Q: Which part of the target does this antibody Fv cover? The target is the C-terminal domain-containing part of DnaA, the chromosomal replication initiator, from Methylobacterium.
Target: MLRQGTPPREFADEQAMRAHYRALQARLWAPRKVVPRPEALRTRALAEAQREREEREAEVRRQAELEAIAEMDALVFQVLDPEQLARELKRIITRVAEAFGFTYADVVGDRRTAAIMRARWAAIAAVREAHPDWSLPRLGRAFGGRDHTTMLHAIRKMERVGVPQPPMREAAE
Starting VH and VL: VH: EVKLLESGPGLVQPSQTLSLTCTVSGFSLKNYEVSWVRQPPGKGLEWIAAINGDGRTSYNSALKSRLSINRDTSKSQVFLKMNSLQTEDTAIYFCTRDLLVNILSYWGPGTMVTVSS VL: DIQMTQSPPSLSASLGDKVTITCQASQDINDYLAWYQQKPGKAPRQLIRYASSLVLGTPSRFSGSGSGRDFSFSISNVASEDIASYYCLQDKRPFTFGAGTKLEIK

The two are predicted to dock like this:
């Protein structure tokens, strides 16, 4: 069963999405009414404390809403730019492959020598680090269409015995 | 969740040795490279040292003679030592984590080190 | 060691402006470059890796480009939360940062 991330809502365009989430923000700012107690001096002090607490809570909610809107905007653009994602994946896999002395094609291909498998597992770890929200089937598609059980076995193996390490990356001086 | 936390002496005198600790959680030091980066007040960032998942080290060439980086994987700690401190070593010291080509993506909050007599 | 020359050292912009920051490497570093944002009193936050790839959670108004020796970073539609210092980092060992660019709003 494929694990799916949180899908974005369907909107006509980016501006419609942003307007929707701004309207949600407006609803969340409704102030909570404080009911005063009959005791004179303590009631005034408590009402002031409650007001200050509500203002702090409202500010926290507003900041969380702004962060959620920004995150949704970033997710929408990532969905709308599949070519940039494909370029990034190829860069990650190629750079890891080169660190182990192999090519992109070696890592996504079918050969299973011990040396290529070390590079492939390291590349799987690197892609997962860059995209921790991805499902295992999505991860497998980045590696030659491998199924999710292949990815799961690689991940579980690396959790027990560690991510393969290339030679130390010293400066080219 | 991945966390890194630096700890150190705060105030140190010139010529003494700085000892810093980075305590990590949410990942194994055997899988990830940890680097130290410093920032003098009001100035830019400078990478100083790293130790990778299999324990190999690398150092900033200008500082290498004064640096030593070690770790204790069972305690999830990375240690940085810097000898012969001078006032120019006053900085915020950060520890950071990367994995292979995913460089310096997680940072601790930093610890201030002041070198003054 | 690879030197990174970052310019300008400071930049003043109005809300809604587009601003551009550049880094030049002393030798070819392909696309092995990242951009970081640092707000006062905070640790740096990676915004862009591989010269042009946005890290998850980076707003779309940020962009990066370049390869080889010449790189640029742009913020379109500058907002008040973009007040920060920005650094490039080349990721061939040893790591070296640009000197930084402080962005202020007029």
């Amino acid at each position: 069963m494929l694990r799916q991330g949180t899908p974005p809502r369907e909107f006509a365009d980016e501006q419609a999405m942003r307007a929707h989430y701004r309207a949600l923000q407006a609803r969340l700012w409704a102030p909570r009414k404080v009911v005063p107690r009959p005791e004179a001096l303590r009631t005034r002090a408590l009402a002031e404390a409650q007001r200050e607490r509500e203002e702090r809570e409202a500010e926290v909610r507003r900041q969380a809403e702004l962060e959620a809107i920004a995150e949704m905007d970033a997710l929408v653009f990532q969905v709308l730019d599949p070519e940039q994602l494909a370029r990034e994946l190829k860069r990650i896999i190629t750079r890891v492959a080169e660190a182990f002395g192999f090519t992109y094609a070696d890592v996504v291909g079918d050969r299973r020598t011990a040396a290529i498998m070390r590079a492939r597992w390291a590349a799987i770890a690197a892609v997962r680090e860059a995209h921790p929200d991805w499902s295992l089937p999505r991860l497998g598609r980045a590696f030659g269409g491998r199924d999710h059980t292949t990815m799961l076995h690689a991940i579980r193996k690396m959790e027990r015995v560690g991510v393969p390490q290339p030679p130390m990356r010293e400066a080219a001086e | 969740e991945v966390k890194l936390l630096e700890s150190g002496p705060g105030l140190v005198q010139p010529s003494q040795t700085l000892s810093l600790t980075c305590t990590v959680s949410g990942f194994s030091l055997k899988n990830y490279e940890v680097s130290w980066v410093r920032q003098p007040p009001g100035k830019g960032l400078e990478w100083i040292a790293a130790i990778n998942g299999d324990g190999r080290t690398s150092y900033n060439s200008a500082l290498k003679s004064r640096l030593s980086i070690n770790r204790d994987t069972s305690k999830s700690q990375v240690f940085l030592k810097m000898n012969s401190l001078q006032t120019e070593d006053t900085a915020i010291y950060f520890c950071t984590r990367d994995l292979l080509v995913n460089i310096l993506s997680y940072w601790g909050p930093g610890t201030m080190v002041t070198v003054s007599s | 060691d690879i030197q990174m020359t970052q310019s300008p050292p400071s930049l003043s912009a109005s809300l809604g402006d587009k601003v551009t920051i550049t880094c030049q490497a002393s030798q070819d570093i392909n696309d092995y470059l990242a951009w970081y944002q640092q707000k006062p009193g905070k640790a740096p936050r990676q915004l862009i890796r591989y010269a042009s790839s946005l890290v998850l959670g980076t707003p779309s108004r940020f962009s990066g480009s370049g390869s080889g020796r010449d790189f640029s970073f742009s913020i379109s539609n500058v907002a008040s939360e973009d007040i920060a210092s920005y650094y490039c980092l080349q990721d061939k060992r040893p790591f070296t940062f640009g000197a930084g660019t402080k962005l202020e709003i007029k």

A: It covers one face built from helices and a loop. The helices contribute a greasy strip (Ile92, Val96, Ala122, Ala125, Ala126, Ala130) edged with charge: Glu88, Arg91, Arg95 and Glu129. The loop from Gly162 to Ala172 adds Val163, Pro166, Met168, Arg169 and Glu170. In the starting design, VH reaches the strip through CDR-H3 and the loop through CDR-H1 and CDR-H2, while VL meets the arginines. Antibody residues are numbered sequentially along each chain. The structures and the changes in binding are all computed; nothing here is measured.

Q: Start in CDR-H3, with VH Leu100Phe. What does the leucine do?

A: VH Leu100 sits against the target's Val96, Ala122 and Pro166, in the greasy strip. The variant scores above the template, so the swap is kept. Phe100 holds those contacts and adds Val163 and Gln165. A likely reason is size: the larger aromatic ring covers more of a nonpolar surface.

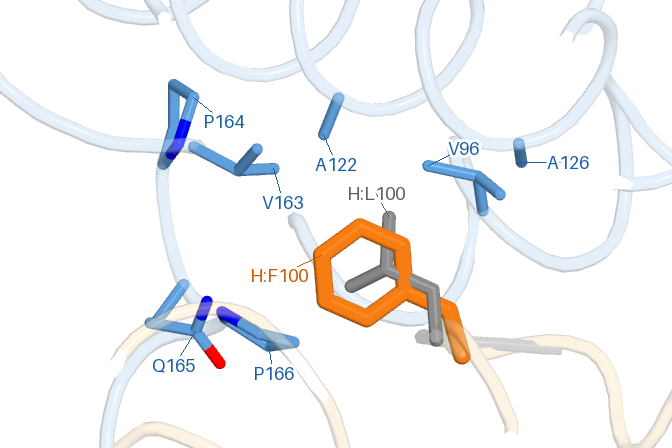
VH Leu100Phe, with the old side chain in gray, the new one in orange and target residues including Val96, Ala122, Val163 and Pro166 in blue. In every panel, a dashed line is a polar contact in that particular model; the discussion ignores those that don't recur across predictions.

Q: Now take VH Phe100Gly together with VL Asp91His, in CDR-L3.

A: VH Phe100 has the contacts just described. VL Asp91 forms a salt bridge with the target's Arg95, and its backbone hydrogen-bonds to the same residue. This variant scores far below the template, which stays unchanged. Gly100 keeps only a backbone hydrogen bond to Arg169, and His91 makes little more than a glancing contact with Arg169. The binder also settles differently. Losing a large nonpolar side chain and a negative charge probably both matter, but the pair can't be separated.

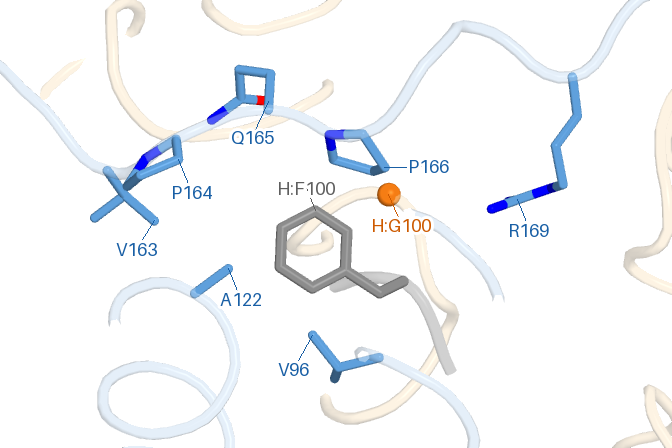
VH Phe100Gly, shown with target residues including Val96, Ala122, Pro166 and Arg169.

Q: What about VH Tyr106Leu, near the end of CDR-H3?

A: Tyr106 is at the edge, grazing the target's Glu129 and Pro132. Predicted binding is weaker with leucine, and the template stands. Leu106 has no lasting contact with the target. The binder shifts, and VH Tyr32 picks up a hydrogen bond to Glu129 while VH Asn31 loses its contact with Gly162. So slight a contact at position 106 hardly explains the drop.

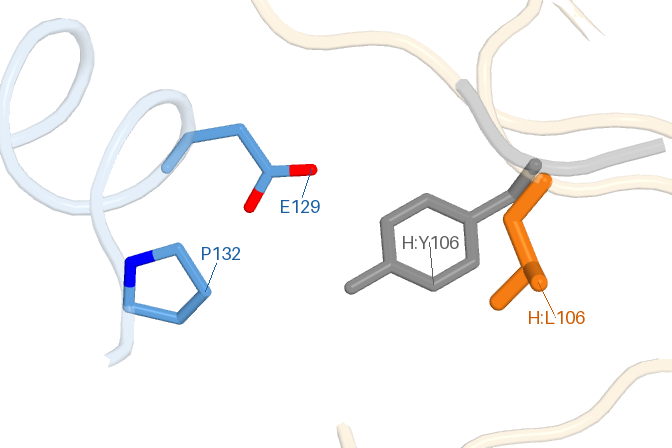
VH Tyr106Leu, shown with target residues Glu129 and Pro132.

Q: And VH Val101Asp, in the middle of the same loop?

A: Val101 lies against the target's Ile92, Arg95 and Ala126, so it has greasy neighbors and one positive charge. The aspartate variant scores far below the template and is dropped. Asp101 does form a salt bridge with Arg95, but the contacts with Ile92 and Ala126 disappear. One inference is that a charged side chain suits these nonpolar neighbors poorly, and that the new bridge doesn't make up for it.

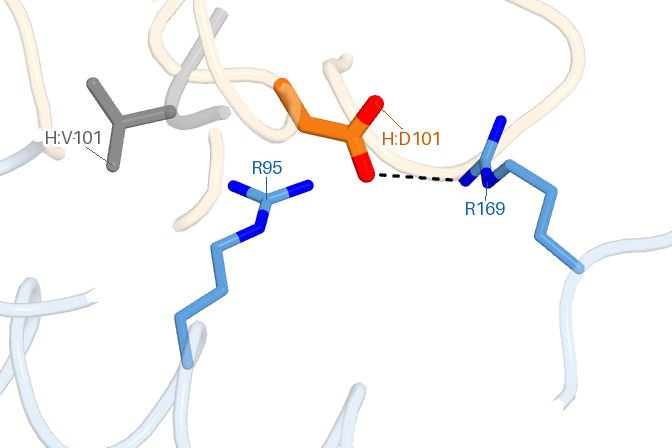
VH Val101Asp, with the old binder laid onto the new pose and target residues Arg95 and Arg169 shown.

Q: Next come three swaps at once: VH Tyr106His, VL Ser52Asp in CDR-L2 and VL Pro94Leu in CDR-L3.

A: Before the change, VH Tyr106 grazes Glu129 and Pro132, VL Ser52 just reaches Gln84, and VL Pro94 has no lasting contact. Together the swaps bring the variant above the template, and all three are carried forward. His106 still only grazes Glu129. Asp52 forms a salt bridge with the target's Arg91, and Leu94 lies against Glu170 and Ala171, with a backbone-to-backbone hydrogen bond to Glu170. Opposite charges meeting at Arg91 may help, but no variant isolates any of the three.

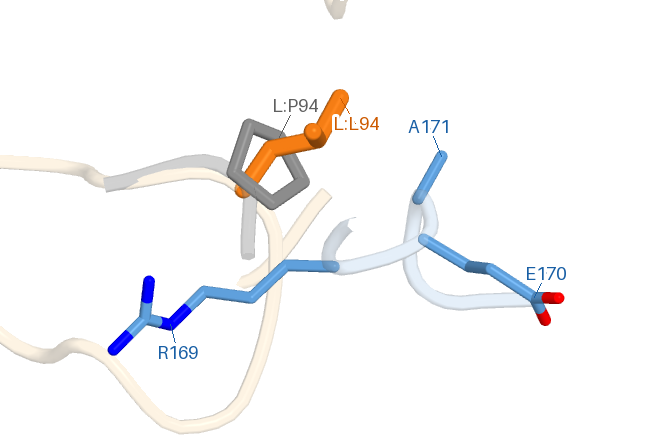
VL Pro94Leu, with the old binder laid onto the new pose and target residues Arg169, Glu170 and Ala171 shown.

Q: In CDR-H1, what happens with VH Glu33Phe?

A: Glu33 forms a salt bridge with the target's Arg169. With phenylalanine there, the variant scores below the template, and glutamate stays. Phe33 touches Met168 instead. Elsewhere, VL Leu94 loses its backbone hydrogen bond to Glu170. The likely cost is the negative charge that had faced Arg169, which a nonpolar ring can't replace.

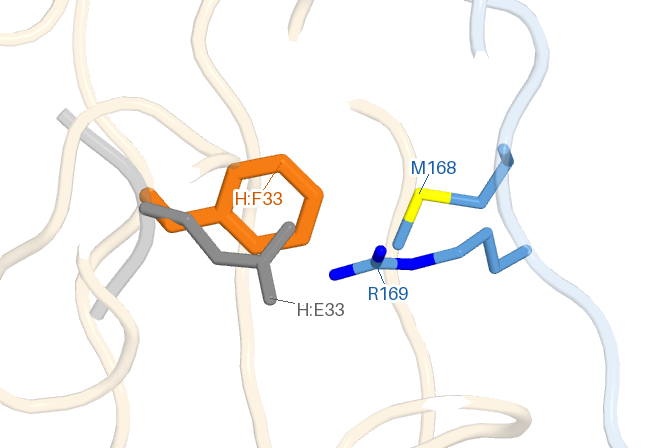
VH Glu33Phe, shown with target residues Met168 and Arg169.

Q: Then VH Asn102Phe in CDR-H3, paired with VL Arg93Lys in CDR-L3.

A: VH Asn102 rests on the target's Glu129, and VL Arg93 on Glu170 and Ala172. Predicted binding is stronger for the pair, and both swaps join the template. Phe102 still meets Glu129 and now reaches Ala126 and Ala130 too. Lys93 keeps the contacts of the arginine it replaces. The wider nonpolar contact of Phe102 is a plausible source of the gain, though the two swaps are never tested apart.

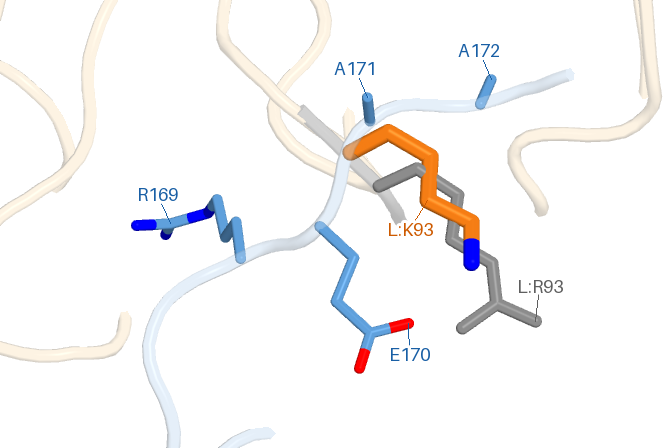
VL Arg93Lys, shown with target residues Arg169, Glu170, Ala171 and Ala172.

Q: Consider VH Ile103Thr with VL Asp91Ser.

A: VH Ile103 only brushes the target's Arg169. VL Asp91 does much more, with salt bridges to both Arg95 and Arg169 and a backbone hydrogen bond to Arg169. The double variant scores far below the template and goes no further. Thr103 has no lasting contact, Ser91 merely brushes Arg169, and VL Leu94 again loses its backbone bond to Glu170. Removing a negative charge that sits between two arginines is the likelier cause, although Ile103Thr may contribute.

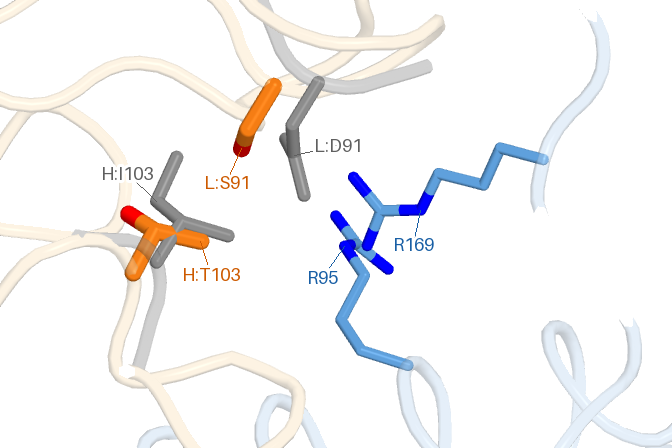
VL Asp91Ser and VH Ile103Thr, shown with target residues Arg95 and Arg169.

Q: A small change now: VL Phe95Tyr, also in CDR-L3.

A: Phe95 lies against the target's Arg169. The tyrosine variant comes out level with the template, so phenylalanine stays. Tyr95 keeps that contact and adds a hydrogen bond to Arg169, while VH Glu33 loses its salt bridge to the same arginine. One gain and one loss at Arg169 may roughly cancel.

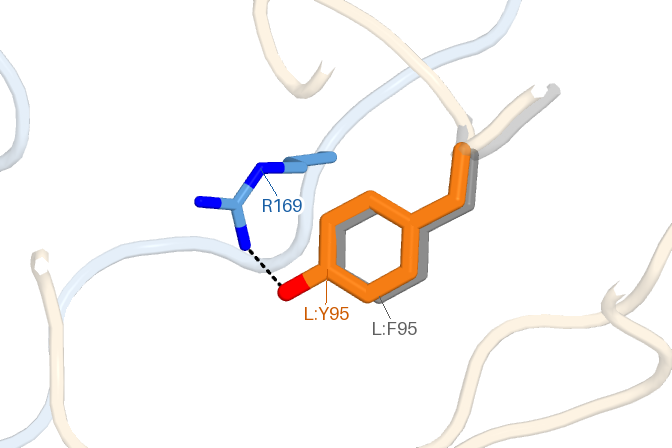
VL Phe95Tyr, shown with target residue Arg169.

Q: In CDR-H2, what does VH Ser58Arg do?

A: Ser58 lightly touches the target's Met168 and Arg169. The arginine variant scores below the template, and serine is retained. Arg58 ends up near Arg169, and VH Phe100 loses its contacts with Ala122 and Val163 as the binder moves. Repulsion between two positive charges is a reasonable explanation.

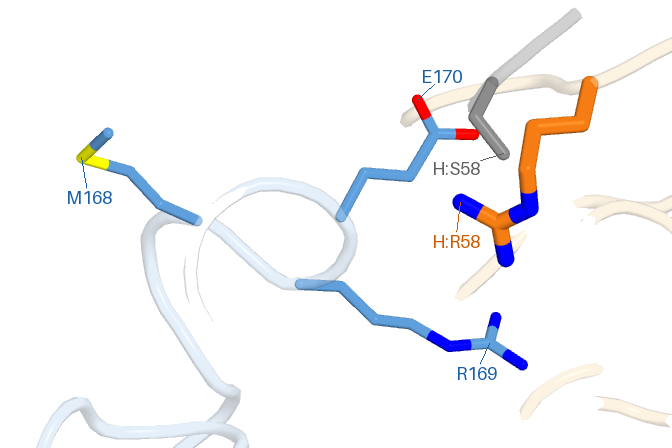
VH Ser58Arg, shown with target residues Met168, Arg169 and Glu170.

Q: Two swaps again: VH Arg56Tyr in CDR-H2 and VL Lys93Ser.

A: VH Arg56 touches Met168 and its side chain hydrogen-bonds to the backbone of Gln165 and Pro166, though it also lies near the like-charged Arg118. VL Lys93 rests on Glu170 and Ala172. Predicted binding is far weaker for this variant, so neither swap is kept. Tyr56 still touches Met168 but lacks the hydrogen bonds, and Ser93 has no lasting contact. The shorter, uncharged serine probably can't serve Glu170 as lysine does, but the share of each swap is unknown.

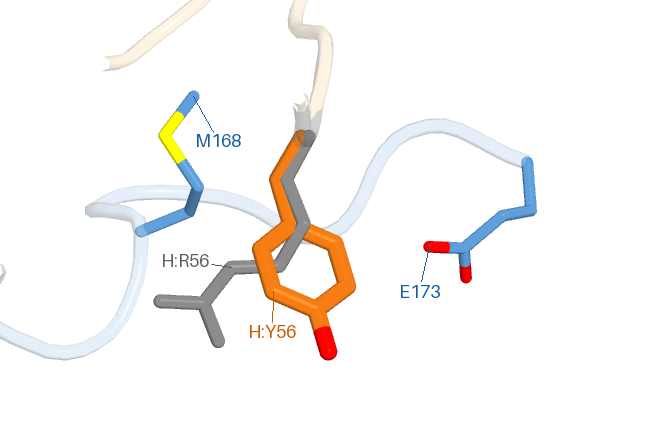
VH Arg56Tyr, with the old binder laid onto the new pose and target residues Met168 and Glu173 shown.

Q: Back to CDR-H3, with VH Leu99Phe.

A: Leu99 lies against the target's Glu129. The phenylalanine variant scores above the template and becomes the new one. Phe99 keeps Glu129 and adds Ala125 and Val163. Phe100 gains Ala126, while Phe102 gives it up. As a single swap, it points to the larger aromatic side chain, which probably covers more nonpolar surface.

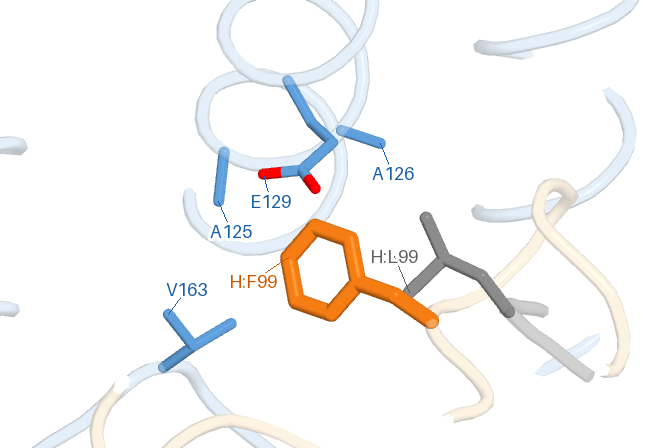
VH Leu99Phe, shown with target residues Ala125, Ala126, Glu129 and Val163.

Q: What if VH Arg56 becomes glutamate, as Arg56Glu?

A: In the current template, Arg56 touches Met168. The glutamate variant scores below it, and arginine remains. Glu56 still touches Met168, so the local contacts don't account for the drop. Farther away, VL Lys93 loses Glu170 and VL Leu94 loses its backbone hydrogen bond there; why is unclear.

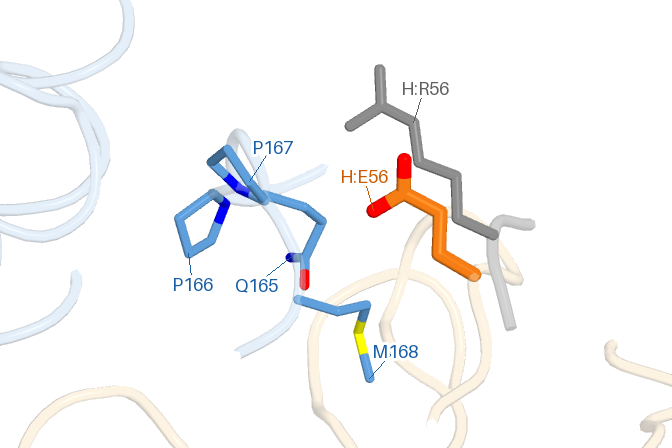
VH Arg56Glu, shown with target residues Gln165, Pro166, Pro167 and Met168.

Q: Now a triple swap in VH: Tyr32Phe in CDR-H1, with Val101Phe and Phe102Asn in CDR-H3.

A: Tyr32 touches Glu129 and hydrogen-bonds to it, Val101 meets Ile92 and Arg95, and Phe102 covers Glu129 and Ala130. Combined, the swaps score below the template, and none is adopted. Phe32 keeps its contact but not the hydrogen bond. Phe101 reaches Ile92, Ala126 and Ala130 but no longer Arg95, and Asn102 loses touch with the target. The smaller, polar asparagine may leave nonpolar surface uncovered, but the three effects can't be divided.

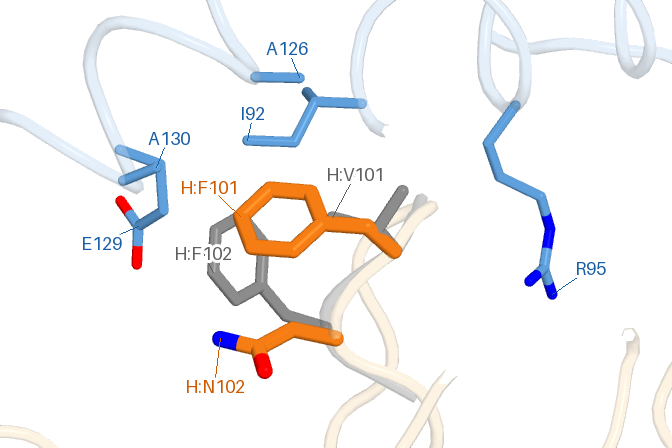
VH Val101Phe and Phe102Asn, shown with target residues Ile92, Arg95, Ala126, Glu129 and Ala130.

Q: And VH Asp54Tyr in CDR-H2 with VL Tyr32Phe in CDR-L1?

A: VH Asp54 touches Gln165. VL Tyr32 lies against Arg95 and hydrogen-bonds to Glu98. This variant is on a par with the template, which is left as it is. Tyr54 reaches Pro164 as well as Gln165 and hydrogen-bonds to the backbone of Gln165. Phe32 keeps Arg95 but, without a hydroxyl, loses the bond to Glu98. The gain and the loss may offset each other.

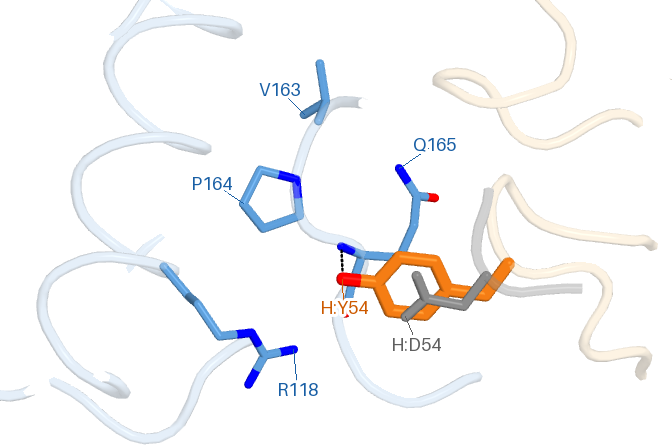
VH Asp54Tyr, shown with target residues Arg118, Val163, Pro164 and Gln165.

Q: Which design stands best overall, and how does it compare with the start?

A: It is the template set by VH Leu99Phe, which also carries VH Leu100Phe, Asn102Phe and Tyr106His, and VL Ser52Asp, Arg93Lys and Pro94Leu. It scores far above the starting design, and its predicted interface is confident. Whether it truly binds is unknown.
Best VH and VL: VH: EVKLLESGPGLVQPSQTLSLTCTVSGFSLKNYEVSWVRQPPGKGLEWIAAINGDGRTSYNSALKSRLSINRDTSKSQVFLKMNSLQTEDTAIYFCTRDFFVFILSHWGPGTMVTVSS VL: DIQMTQSPPSLSASLGDKVTITCQASQDINDYLAWYQQKPGKAPRQLIRYADSLVLGTPSRFSGSGSGRDFSFSISNVASEDIASYYCLQDKKLFTFGAGTKLEIK

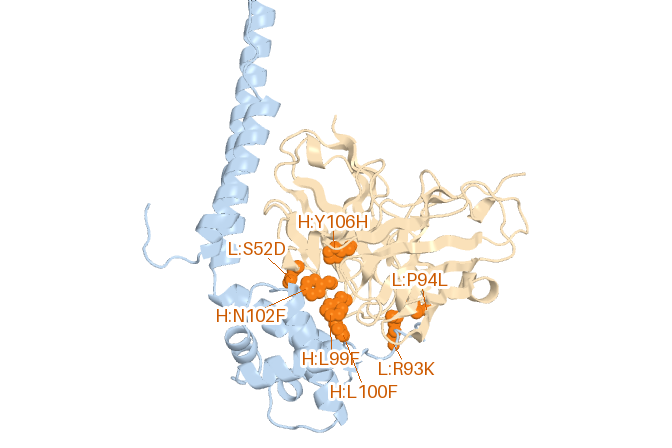
The whole final complex, with the target in pale blue, the binder in pale orange and the side chains that differ from the start as orange spheres.

Q: So what does this target want from a binder?

A: The predictions favor large aromatic side chains from CDR-H3 against the greasy strip. Phenylalanine at VH 99 and 100 is supported by single swaps; at VH 102 the support comes only from combinations. VH 101 favors a nonpolar residue: valine stays, aspartate does badly, and phenylalanine is tried only alongside other changes.

The target's arginines call for negative charge. VL Asp91 faces Arg95 and Arg169, and both of its replacements score far lower, though each has a partner swap. VH Glu33 outscores phenylalanine opposite Arg169, yet its bridge can vanish without a net loss when VL Tyr95 bonds to that arginine. VL Asp52 near Arg91 is promising but untested alone.

Around the loop, the predictions favor keeping VH Arg56, for reasons the contacts leave open, and a long, positively charged residue at VL 93 beside Glu170, again with shared evidence. What to avoid is positive charge at VH 58, near Arg169, and small or polar residues where CDR-H3 meets the strip. VL 95 accepts either phenylalanine or tyrosine.